# Worked problems in binder design: swaps against a thioesterase surface

The target is a thioesterase from Alphaproteobacteria, possibly one domain of a longer protein. The binder is an 88-residue miniprotein. Every structure and outcome below is computed, not measured, so experiments could disagree.

Target sequence: MPVLKVSGDFVTQEPGFYDENGTALAFFYYRNCDRASDIFLDTVGVGEQARREINRSTYSATANLVVADSVPQNTPLRFEICVTRIGGKSFGYRTQMFNAANDTCYATYDSVAVCMDMTGPTPIPLPDDVRDQLGNYML

Starting binder sequence: MSKLEKKKEKIKERVKEIVGDSPKVEVQIYEEEDNLEIGVQIRKGEKTYLIVFVYANGKVRLKKIINGELKNSELVKKIKEVVKEVLE

The site poses a mixed chemical problem. The target shows greasy and aromatic side chains (F17, F27, Y30, L65) beside charged ones (R31, D34, and the acidic E14, D19 and E20). It also offers the backbone of a strand around A61 to A63. The starting binder meets this with a sheet: its Y30 touches the target's E14, F17 and R31, its E37 and E32 pair with R31, its K64 pairs with D34, and its I65 shares backbone hydrogen bonds with A61 and A63. Each problem asks what a variant does relative to the incumbent, the best design so far.

## Y49->M

Y49 sits on the binder's strand 3, with no steady target contact. Should I expect Y49->M to leave binding to the target intact, or change it?

Prediction: Change it, much for the worse. M49 makes no steady target contact either. Elsewhere, the binder's F53 gains the target's F27 and Y30, but the binder's Y30 loses E14 and its hydrogen bond to the backbone of P15, and E37 loses its packing against the target's Y30. These contacts don't explain so large a drop from a residue that never touches the target. The incumbent stays.

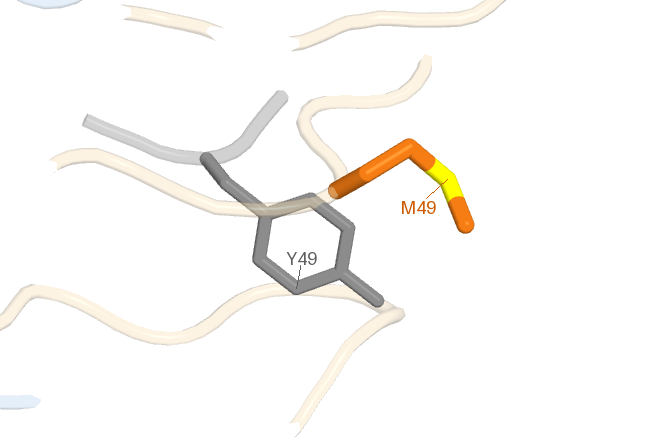
Close-up of Y49->M, old side chain gray and new one orange, with the old binder laid onto the new pose and no target residue near enough to draw. Throughout, dashed lines are the polar contacts of just the one model drawn; the discussion ignores those that don't recur across predictions.

## Q28->T, E32->M, Y49->A

On strand 1, Q28 lies against the target's P15, G16 and F27; in the next loop, E32 forms a salt bridge with R31; Y49 is again the strand 3 residue without a steady contact. Good or bad for binding: these three swaps together?

Prediction: Bad, by a large margin. The model gives no pose reliable enough to show new contacts. Removing E32 gives up a negative charge facing R31, which may contribute, but the three effects can't be separated. The incumbent stays.

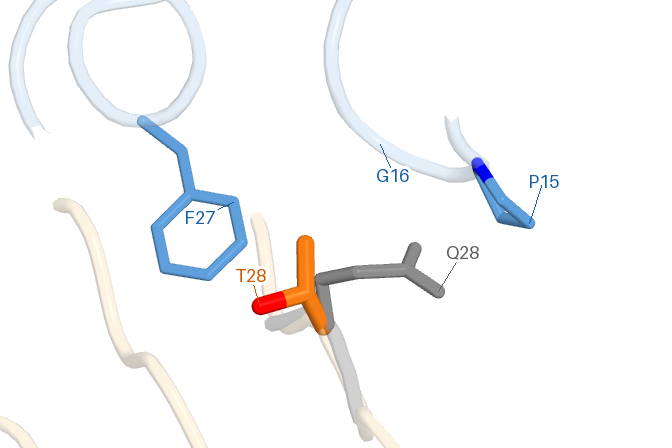
Close-up of Q28->T, with target residues P15, G16 and F27.

## V40->A

V40, on strand 2, only grazes the target's F27. Would V40->A be a gain or a loss for binding to the target?

Prediction: A gain, a plain one. A40 still only grazes F27. The changes are nearby: the binder's Y30 now reaches F27, and Q41 touches the target's L25. Perhaps the smaller side chain gives its neighbors room to settle. The variant becomes the incumbent, so A40 is carried forward.

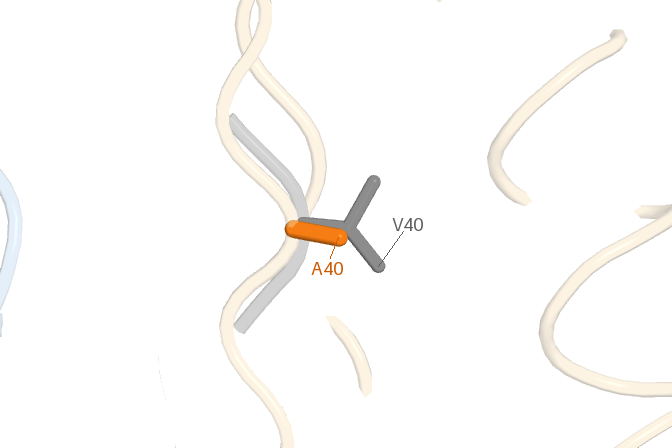
Close-up of V40->A, with no target residue near enough to draw.

## K47->I

K47 is on strand 3, without a steady target contact. Should I expect K47->I to leave binding to the target intact, or change it?

Prediction: Change it, and greatly for the worse. No trustworthy pose comes back for the variant. The swap trades a positive charge for a greasy side chain, but with no target contact at K47 to lose, the contacts leave the result unexplained. The incumbent stays.

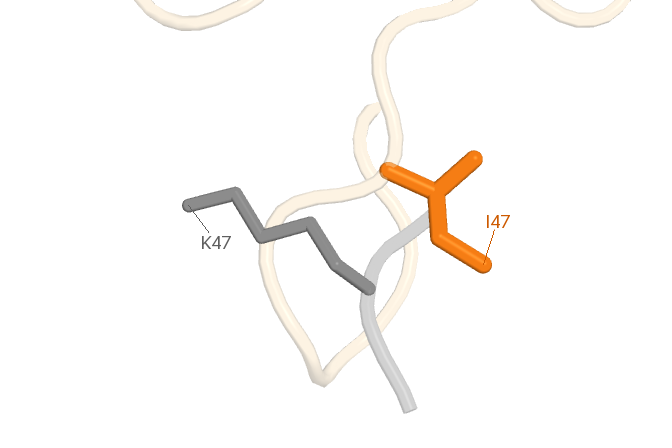
Close-up of K47->I, with no target residue near enough to draw.

## E13->K

E13 is on helix 1 and has no steady contact with the target. Good or bad for binding: E13->K?

Prediction: Neither good nor bad. K13 makes no steady contact either, and the one noted change is that the binder's K64 now touches A61. Even a reversed charge probably matters little where there is no target contact to disturb. The swap is not carried forward.

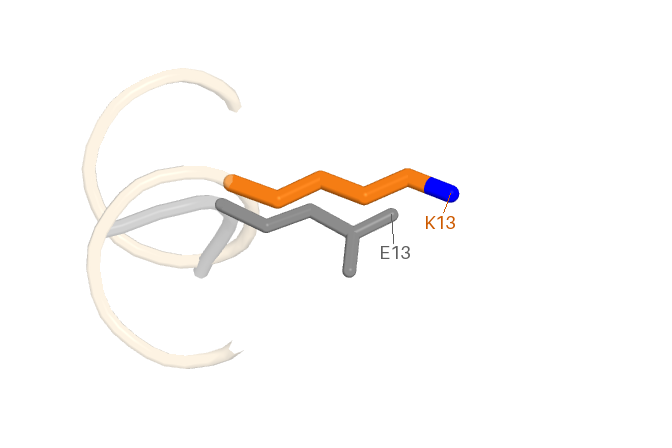
Close-up of E13->K, with no target residue near enough to draw.

## Y30->Q, G39->M, K64->L

The binder's Y30 touches the target's E14, F27 and R31 and hydrogen-bonds to the backbone of P15. G39, on strand 2, grazes F27, and K64, on strand 4, pairs with D34. Would these swaps together be a gain or a loss for binding to the target?

Prediction: A loss, and a large one. The binder shifts on the target. Q30 only grazes R31, while M39 gains F27 and Y30, and L64 gains Y30, A63 and N64. Those greasy contacts come as the salt bridges from K64, E32 and E37 disappear, and E37 ends near D34, where like charges should repel. No single swap can be blamed. The incumbent stays.

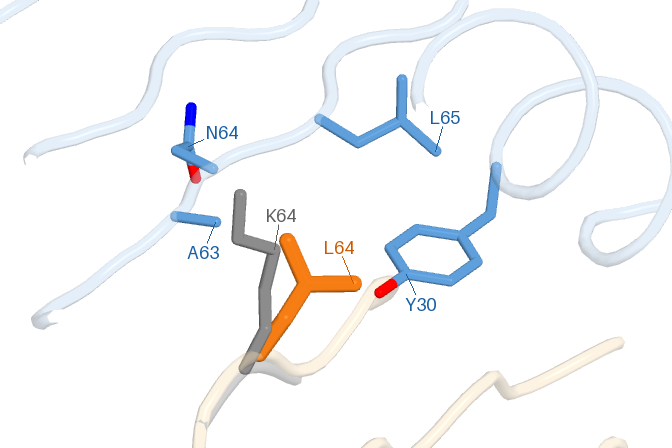
Close-up of K64->L, with the old binder laid onto the new pose and target residues Y30, A63, N64 and L65.

## E37->R, I66->Y, L70->E

E37, on strand 2, hydrogen-bonds to the target's Y30 and pairs with R31. I66, on strand 4, fits against Y30, L65 and Y109, and L70, in a loop, touches A61. Should I expect these swaps to leave binding to the target intact, or change it?

Prediction: Change it, far for the worse. There is no dependable pose to read. R37 would set a positive charge where the target already has R31, a likely penalty, though the other two swaps could share the blame. The incumbent stays.

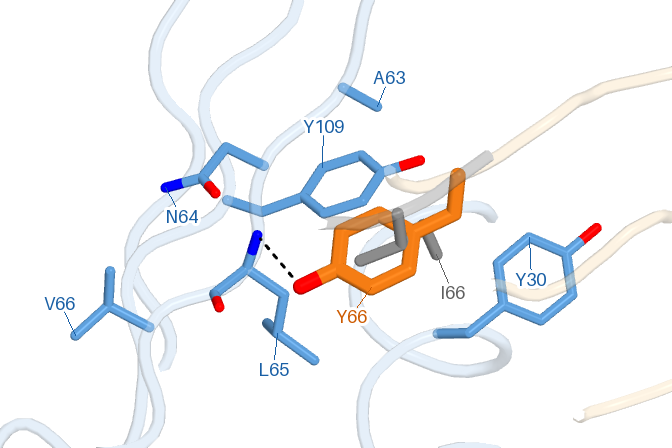
Close-up of I66->Y, with target residues Y30, A63, N64, L65, V66 and Y109.

## I66->M

Here I66 changes alone. Good or bad for binding: I66->M?

Prediction: Bad, by a wide margin. M66 keeps the target's Y109 but loses Y30 and L65, and the neighboring N67 loses its packing against L65. Methionine is greasy too, so the shape of the side chain, not just its polarity, seems to matter. The incumbent stays.

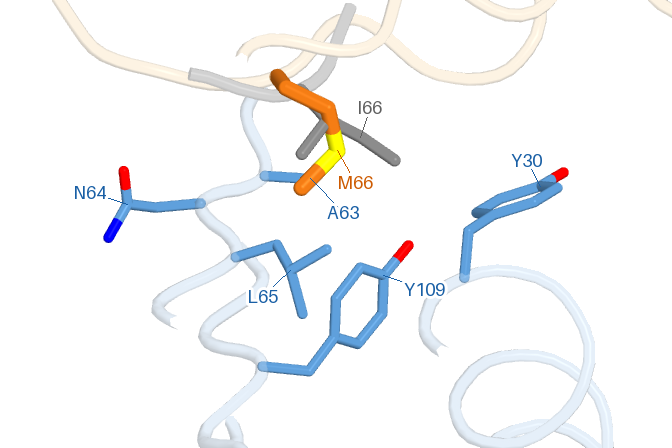
Close-up of I66->M, with target residues Y30, A63, N64, L65 and Y109.

## E37->D

Aspartate keeps the negative charge of E37 on a shorter side chain. Would E37->D be a gain or a loss for binding to the target?

Prediction: A loss, again a large one. D37 merely grazes the target's Y30; the hydrogen bond to Y30 and the salt bridge with R31 are both gone. Other contacts go too: E26 with F27, L50 with A26, and the binder's Y30 with the backbone of P15. The shorter side chain probably can't reach its partners. The incumbent stays.

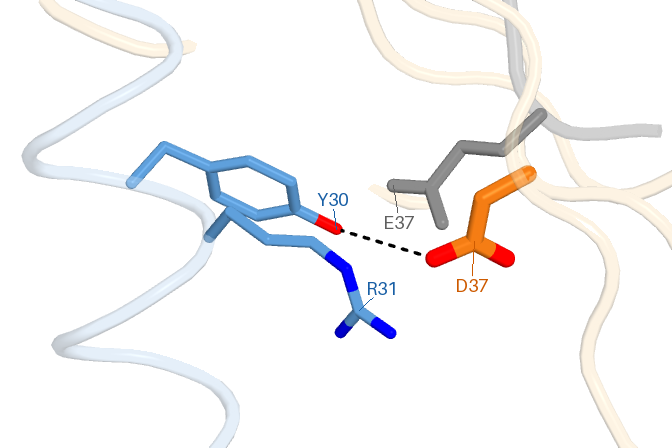
Close-up of E37->D, with target residues Y30 and R31.

## K24->H, Q28->M, V52->F

K24 and Q28 are on strand 1, the first without a steady contact and the second against P15 and F27. V52, on strand 3, touches the target's Y30. Should I expect these swaps to leave binding to the target intact, or change it?

Prediction: Change it, strongly for the worse. M28 adds G16 and F52 adds F27, yet E37 loses its hydrogen bond to the target's Y30, the binder's Y30 loses the one to the backbone of P15, and Q41 loses L25. Added greasy contact seems not to repay lost polar contact, but which swap is responsible stays open. The incumbent stays.

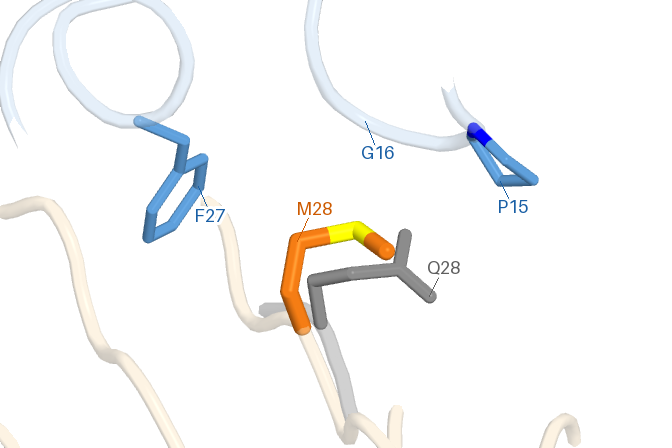
Close-up of Q28->M, with target residues P15, G16 and F27.

## I66->V

Valine is branched like isoleucine, but smaller. Good or bad for binding: I66->V?

Prediction: Bad, and severely so. The binder's V66 keeps L65 and gains N64, but loses the target's Y30 and Y109. E26 loses F27, K63 its hydrogen bond to Y30, and N67 its hydrogen bond to the backbone of L65. The smaller side chain probably fills the space less well. The incumbent stays.

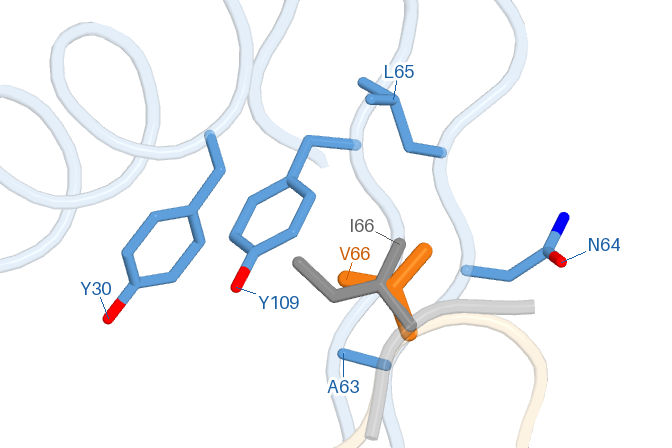
Close-up of I66->V, with target residues Y30, A63, N64, L65 and Y109.

## V52->F

This isolates one swap from the earlier K24, Q28 and V52 trio. Would V52->F be a gain or a loss for binding to the target?

Prediction: A loss, and a large one even alone. F52 touches both F27 and Y30 of the target, and I66 gains A63 and N64. In exchange, the binder's Y30 loses F27, E37 its hydrogen bond to the target's Y30, and Q41 its contact with L25. The bulkier ring may crowd its neighbors. The incumbent stays.

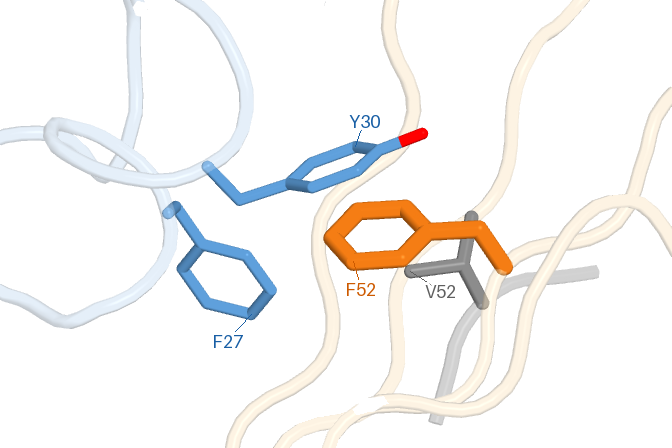
Close-up of V52->F, with target residues F27 and Y30.

## K24->R, E32->D, K64->T

K24 has no steady contact, E32 pairs with R31, and K64 pairs with D34. Should I expect these swaps to leave binding to the target intact, or change it?

Prediction: Change it, much for the worse. The pose shifts. R24 grazes E20, D32 has no steady contact, and T64 only grazes A63, so both salt bridges are lost. Q41 gains hydrogen bonds to the backbone of G16 and F27, but E37 now sits near the like-charged D34. Lost charge pairing is a plausible cause, shared among the swaps. The incumbent stays.

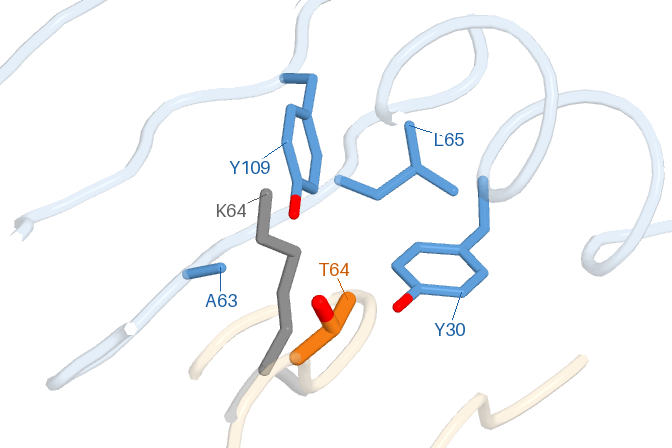
Close-up of K64->T, with the old binder laid onto the new pose and target residues Y30, A63, L65 and Y109.

## Y30->R, L50->M, N67->H

The binder's Y30 is the strand 1 aromatic. L50, on strand 3, covers A26, F27 and Y30, and N67, in a loop, holds L65 and shares a backbone hydrogen bond with A63. Good or bad for binding: all three swaps?

Prediction: Bad, by a large margin. R30 lies against the target's R31, where like charges should repel, and loses E14, F27 and the backbone of P15. M50 keeps all of L50's contacts, while H67 only grazes A63 and L65. The swaps can't be ranked from this variant. The incumbent stays.

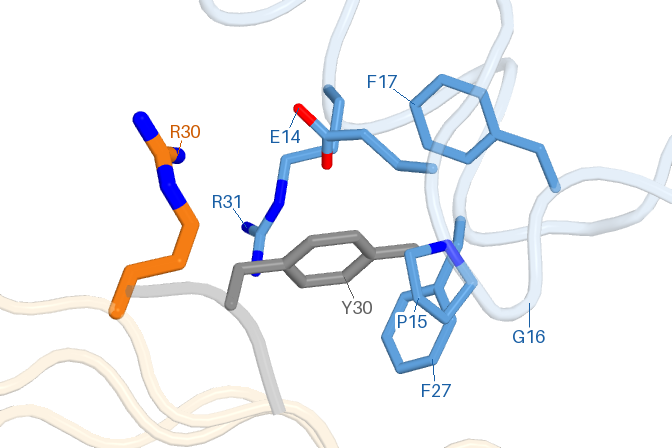
Close-up of Y30->R, with target residues E14, P15, G16, F17, F27 and R31.

## E26->S, Q28->T, E32->M

E26 and Q28, on strand 1, both touch F27, and E32 pairs with R31. Would these swaps together be a gain or a loss for binding to the target?

Prediction: A gain, a plain one. S26 touches L25; T28 touches F17 and F27 and hydrogen-bonds to the backbone of G16; M32 gives up the salt bridge but still lies against R31. The binder's Y30 gains F17 and E37 gains F27, though Y30 loses the backbone of P15. Smaller side chains on strand 1 may allow a closer fit, but the swaps aren't separated. All three join A40 in the new incumbent.

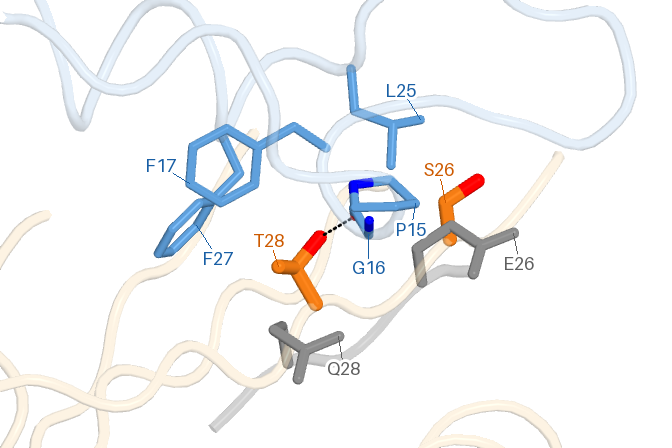
Close-up of Q28->T and E26->S, with target residues P15, G16, F17, L25 and F27.

## K24->R, S26->D, I38->M

In this incumbent K24 pairs with D19 and E20, S26 touches L25, and I38, on strand 2, grazes F27. Should I expect these swaps to leave binding to the target intact, or change it?

Prediction: Change it, greatly for the worse. The variant has no pose firm enough to interpret. D26 would bring a negative charge close to the target's acidic D19 and E20, a possible cost, but the other swaps may matter as much. The incumbent stays.

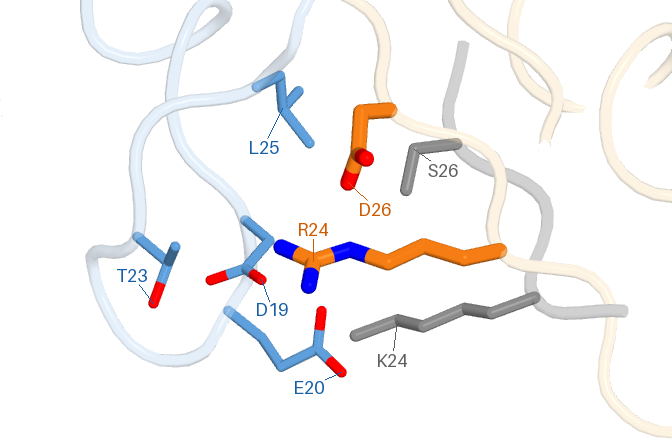
Close-up of K24->R and S26->D, with the variant laid onto the earlier design's pose and target residues D19, E20, T23 and L25.

## The final design

The best design carries V40->A, E26->S, Q28->T and E32->M, and is predicted to bind far better than the start.

Final binder sequence: MSKLEKKKEKIKERVKEIVGDSPKVSVTIYEMEDNLEIGAQIRKGEKTYLIVFVYANGKVRLKKIINGELKNSELVKKIKEVVKEVLE

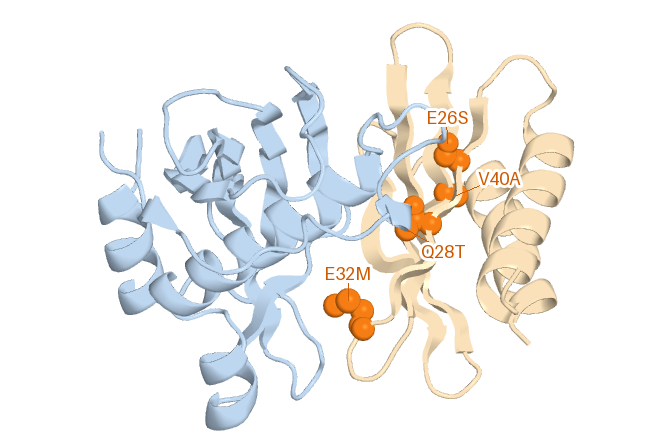
The whole final complex, target pale blue and binder pale orange, with side chains that differ from the start as orange spheres.

## What this target wants from a binder

The predictions favor an exact fit around the target's F27, Y30 and R31. Position 37 wants glutamate: aspartate alone fails, and arginine fails in company. Position 66 wants isoleucine, since methionine and valine each fail alone and tyrosine fails in a group. Position 52 favors valine over phenylalanine, despite the extra contact the ring makes.

Other lessons rest on combined swaps and are less certain. Tyrosine looks best at binder position 30, and lysine at 64, facing D34. On strand 1, small side chains at 26 and 28 appear in the best design, but threonine at 28 also appears in a failed trio, so its value may depend on its companions. The salt bridge from E32 to R31 looks dispensable, as methionine there belongs to both a failed and a successful set.

Distance from the target is no guarantee of freedom. E13 tolerates a reversed charge and V40 gains from trimming, yet Y49->M and K47->I are each predicted to be very costly, for reasons the contacts don't reveal. What to avoid, then, is putting like charges beside R31 or D34, adding bulk for its own sake, and assuming that a residue without target contacts is free to change.